Reshaping a minibinder against ammonia monooxygenase

The target is ammonia monooxygenase, or possibly one domain of it. Its site spans strands and loops, mixing nonpolar side chains with charged and polar groups.

Target sequence: MQLGSKLRGLQGGRVGFMCPGCGTMHQVTVEGQGRPRWEWNGDADAPTFSPSVLVTWPDPDAPGANLATCHSFVRDGRIQFLGDCTHALAGQTVDLPDFYPAQKGANP

Starting binder, 68 residues: METYRYVFELPNGDTVYVFATMKNGRLLQLQIIYDGDDNDEVITFDKEVNPSDLEKIAKEIIDKLLKQ

A model of the two together, with the target as the first chain:
């Protein structure tokens, strides 16, 4: 279910947000028994999560390497991408988008 | 890295969102988000896929999951 403007509640004590760099939902465990676990400020319109969020897509042909990386801090409803991101927003800080339904059959 | 989005309606009227992640002609991941509850699925892949087939692949997977 949607939480405020920026987050989606997920089972197992998780919350999700849309990543403008990757175009997918990223998720963090903020409550319950799941691990690893993030601290959340409880604000669904201007979320802060601690520590950083790291999402990797491993390269199956090169153990220990990644095809893609998204490494960020989410603070006060903004997402700061670190320089090791493999997408176009690497090194930038932008507002988190509102959580939207995907458009049917289209992807720019 | 490219992300493709698809929306499906289930027979019970619930909406399902699918995000497909591709890189270099390979499908890496489908992320399935069920709008009717707090469930999601993440399915990892490593295979070459034509992007024009992604919607068909996503629908086949959703249909299979619903038959469980």

All structures and binding outcomes here are computed, not measured. Each candidate makes replacements in the best binder so far, called the reference.

What does Tyr4→Asn + Phe19→Trp do to the starting binder?

Result: Predicted binding is about the same, so the reference stays. Trp19 keeps the phenylalanine's contact with target Met18 but loses target Thr24 and Ala102. Neither side chain at position 4 steadily touches the target.

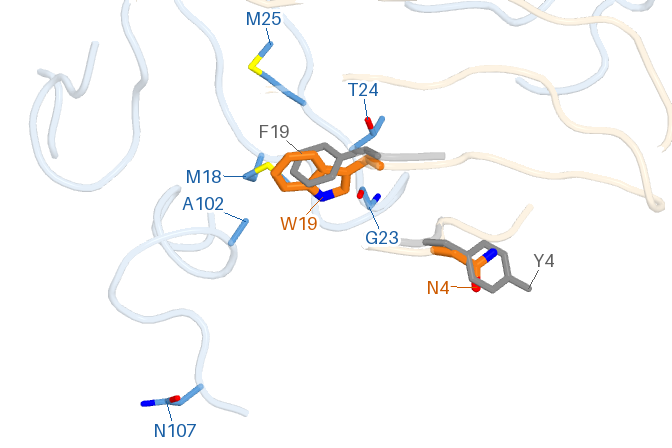
Phe19→Trp and Tyr4→Asn with target Met18, Thr24 and Ala102, showing old side chains in gray, new ones in orange and target residues in blue. Throughout, dashed lines are the polar contacts of just the one model drawn; the text goes by what most predictions agree on, which may be fewer bonds.

How does Met1→Gly + Tyr4→Phe + Ile33→Leu fare?

Result: This candidate is a poorer predicted binder and cannot be placed reliably. Glycine removes a side chain that rests against target Cys22, Trp57 and Ala68, one possible cause.

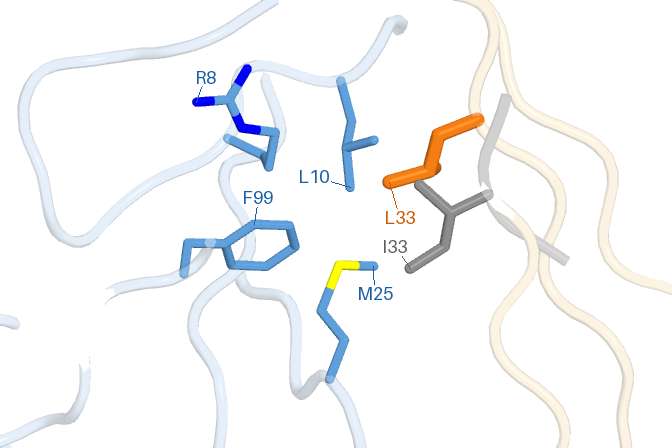
Ile33→Leu with target Arg8, Leu10, Met25 and Phe99.

What follows from Thr3→Val + Gln31→Asp?

Result: Expected binding is essentially unchanged, and the reference stands. The original side chains hydrogen-bond to the backbones of target Cys22 and Met25, respectively. The new pose is uncertain, so contacts cannot explain the tie.

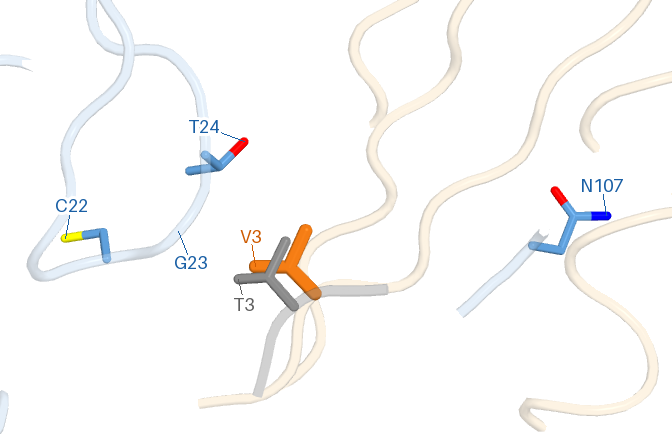
Thr3→Val with target Cys22, Gly23 and Thr24.

What about Tyr17→Met + Asp40→Phe?

Result: The pair is predicted to boost binding and enters the reference. Position 40 gives up a salt bridge to target Arg14 and lies against target Leu10, Arg14 and Gln27, perhaps covering that surface better with a ring. Position 17 also shifts, from target Pro101 to Tyr100, so neither replacement earns sole credit.

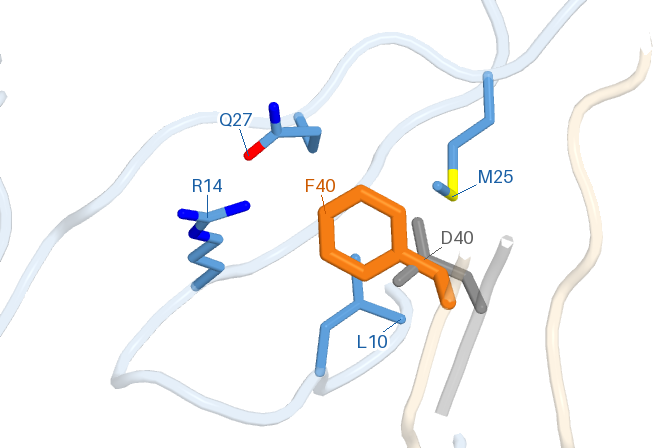
Asp40→Phe with target Leu10, Arg14 and Gln27.

How does Thr3→Val + Ile33→Gln compare?

Result: It is expected to be a much weaker binder, with no dependable pose. Val3 appears in an earlier neutral pair, so suspicion falls on polar glutamine displacing the isoleucine that touches target Met25.

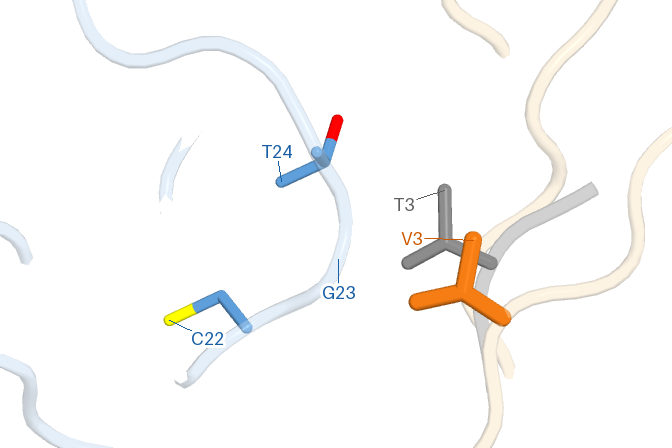
Thr3→Val beside target Cys22, Gly23 and Thr24.

What happens with Arg26→Asn + Ile33→Tyr?

Result: Predicted binding diminishes sharply, and the pose is unresolved. Asparagine cannot keep the binder loop's salt bridge to target Asp61, and tyrosine may be too bulky beside target Met25.

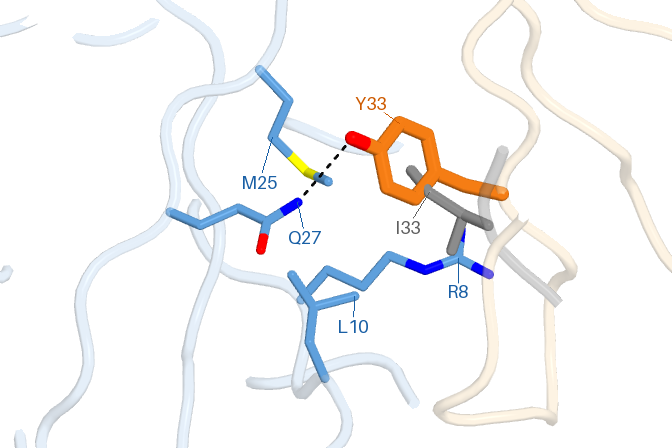
Ile33→Tyr with target Arg8, Leu10 and Met25.

Where does Phe19→Val + Leu28→Ala + Asp37→Pro lead?

Result: It gives a poorer predicted binder. The smaller side chains at 19 and 28 lose target Met18 and Leu67, respectively. Pro37 lacks the aspartate's backbone hydrogen bond to target Gln11. Any of these losses could contribute.

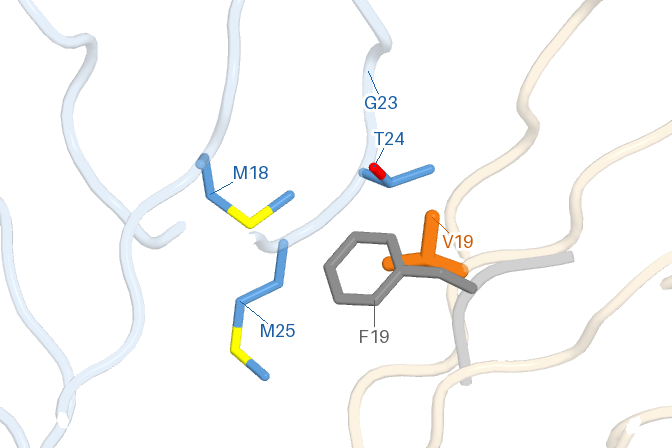
Phe19→Val with target Met18 and Thr24.

What is the effect of Met17→Tyr + Ile33→Leu + Asp46→Asn?

Result: This candidate is expected to be a stronger binder and becomes the reference. The restored Tyr17 meets target Pro101 and Ala102, while position 33, on the third strand, trades target Met25 for Arg8 and Phe99. Asn46 stays against target Pro60 but removes a negative charge near target Asp61, plausibly easing repulsion. The three contributions cannot be separated.

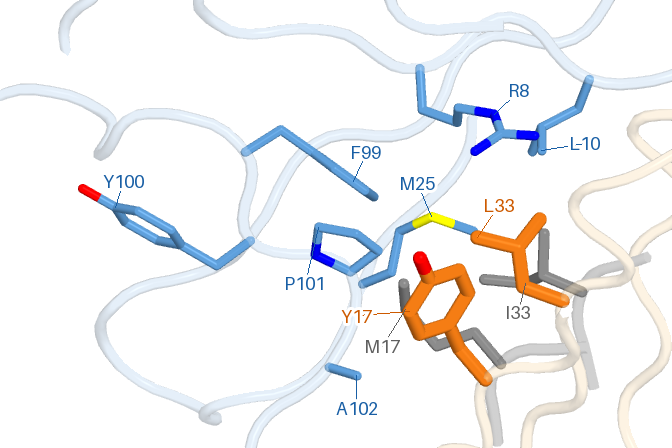
Ile33→Leu and Met17→Tyr with target Arg8, Met25, Phe99 and Pro101.

How does Leu33→Glu + Asp38→Thr turn out?

Result: The pair is predicted to diminish binding greatly, and no reliable pose emerges. Glutamate puts a charge where leucine meets target Phe99. Threonine cannot reproduce the salt bridge from binder Asp38 to target Arg8. Either could be costly.

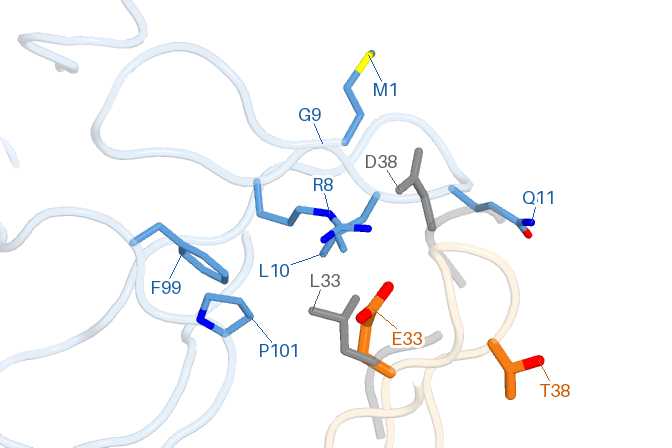
Asp38→Thr and Leu33→Glu, laid onto the reference's pose, with target Arg8, Gln11 and Phe99.

What comes of Tyr4→Thr + Val7→Tyr + Gln31→Tyr?

Result: Weaker binding is expected, although the binder's first strand gains contacts with target Asn107 and Pro108. Position 31 exchanges its hydrogen bond to the backbone of target Met25 for one to target Gln27, and binder Asp35 loses its bonds to target Arg8. These losses may outweigh the gains.

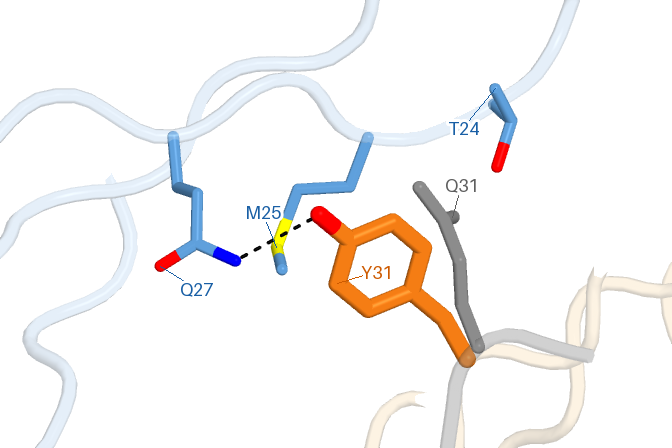
Gln31→Tyr with target Thr24, Met25 and Gln27.

How about Arg26→Lys + Leu33→Ile + Phe40→Asn?

Result: This is a poorer predicted binder. Lys26 preserves the salt bridge to target Asp61, but Ile33 leaves target Phe99 for Met25. Asn40 hydrogen-bonds to target Gln27 while losing the ring's contacts with target Leu10 and Met25, suggesting that nonpolar coverage matters here.

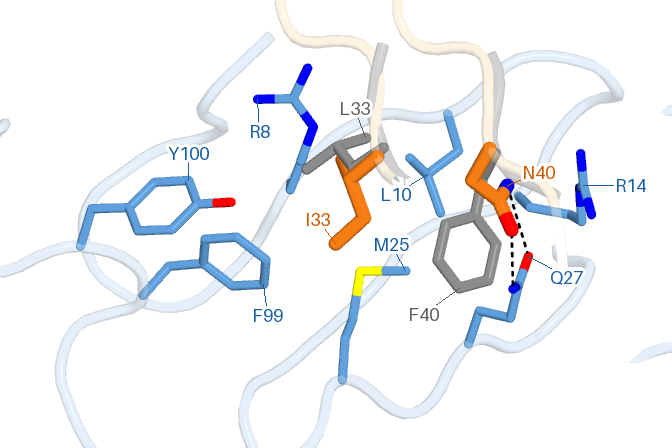
Phe40→Asn and Leu33→Ile with target Leu10, Met25, Gln27 and Phe99.

What does Met1→Arg + Gln31→Met do?

Result: Predicted binding falls steeply, leaving no trustworthy pose. Arginine brings charge to a nonpolar contact with target Trp57, and methionine cannot supply glutamine's hydrogen bond to the backbone of target Met25. Both are plausible causes.

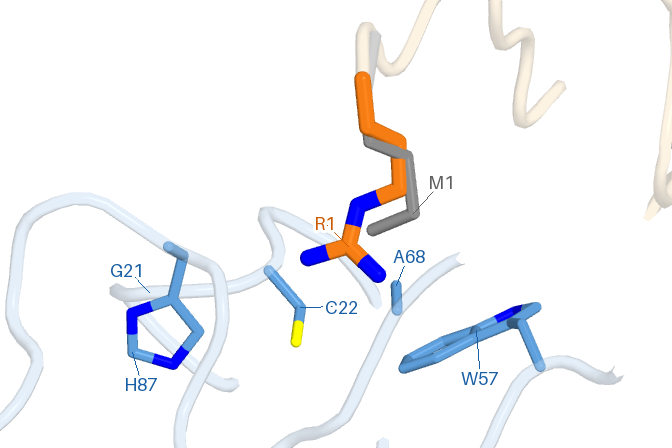
Binder Met1→Arg with target Cys22, Trp57 and Ala68.

How does Thr21→Pro + Gly36→Lys fare?

Result: A far better predicted binder emerges and becomes the reference. Position 21, on the second strand, moves from target Trp57 to Thr24, and binder Met1 and Gln31 pick up target Cys22 and Thr24, respectively. Loop position 36 has no steady target contact before or after. These modest shifts do not explain so large a gain.

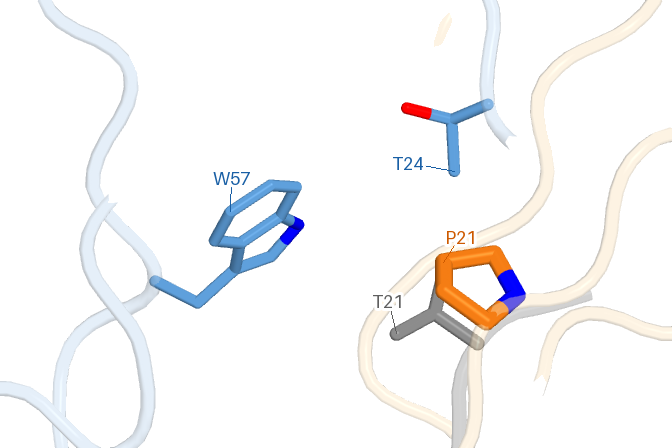
Thr21→Pro with target Thr24 and Trp57.

What follows from Tyr6→Phe + Phe40→Asp?

Result: The pair is predicted to diminish binding. Asp40 regains its salt bridge to target Arg14 but loses target Met25 and Gln27, while binder Asp35 releases target Arg8. Position 6 only grazes target Asn107 either way, so losing Phe40 is the likelier cause.

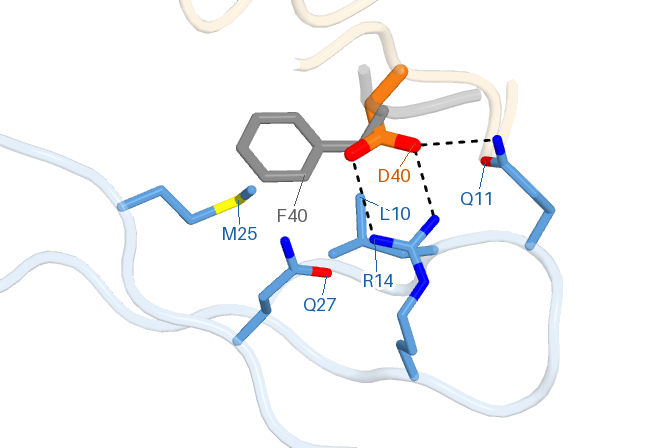
Phe40→Asp with target Leu10, Arg14, Met25 and Gln27.

What happens with Arg5→Tyr + Leu28→Lys + Phe40→Trp?

Result: This candidate is expected to be a far weaker binder. Tyr5 loses arginine's hydrogen bond to the backbone of target Gly23, and Lys28 gives up target Trp57 and Leu67. Trp40 covers the same residues as phenylalanine but lacks its backbone hydrogen bond to target Arg14. No single cause is isolated.

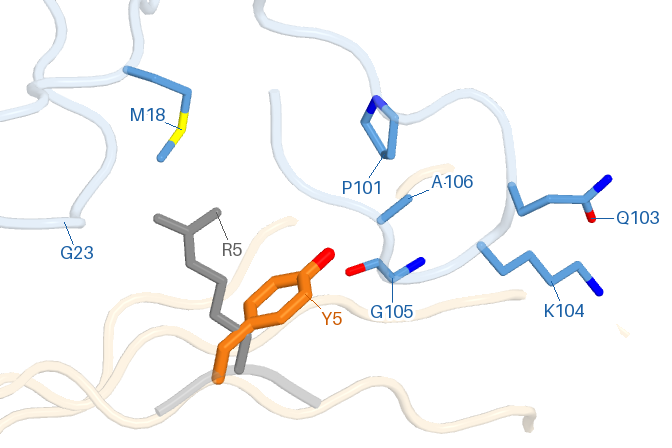
Arg5→Tyr with target Gly23, Gln103, Gly105 and Ala106.

How does Arg26→Lys + Asp37→Pro compare?

Result: It is a poorer predicted binder. Lys26 again holds target Asp61, while Pro37 again loses the backbone hydrogen bond to target Gln11. Binder Asp38 also slips off target Gly9 and Leu10, so proline may be distorting this loop.

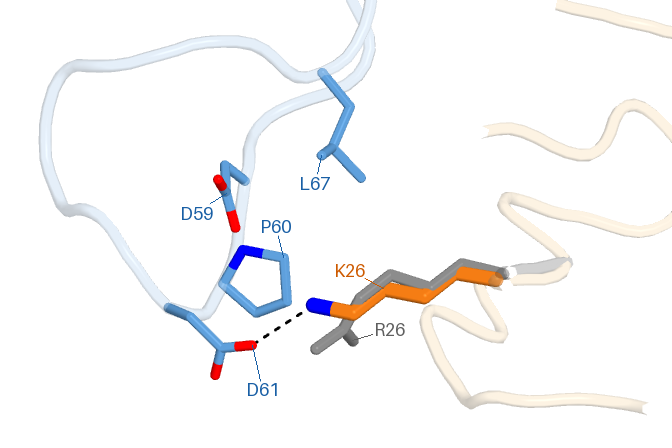
Arg26→Lys with target Pro60, Asp61 and Leu67.

The best design overall carries Thr21→Pro + Ile33→Leu + Gly36→Lys + Asp40→Phe + Asp46→Asn. It is a far better predicted binder than the start, and its interface is modelled with confidence.

Final sequence: METYRYVFELPNGDTVYVFAPMKNGRLLQLQILYDKDDNFEVITFNKEVNPSDLEKIAKEIIDKLLKQ

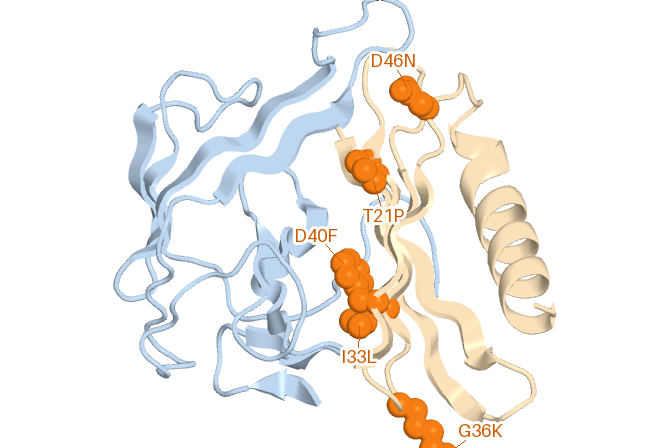
The final complex, with the target pale blue, the binder pale orange and side chains that differ from the start as orange spheres.

The predictions favor nonpolar binder side chains of fitting size: Phe40 against target Leu10, Met25 and Gln27, Leu33 against target Arg8 and Phe99, Phe19 against target Met18, and Met1 and Leu28 around target Trp57. They also favor Pro21, beside target Thr24, together with Lys36.

Among polar contacts, they favor keeping binder Asp35 and Asp38 paired with target Arg8, and binder Arg5 and Gln31 bonded to the target backbone. Near target Asp61, the preferred binder is positive at position 26 and neutral at 46.

Because replacements come in groups, the cautions are inferences: avoid polar, charged or bulky residues at binder position 33, small or charged ones at 1 and 28, small polar ones at 40, and proline at 37.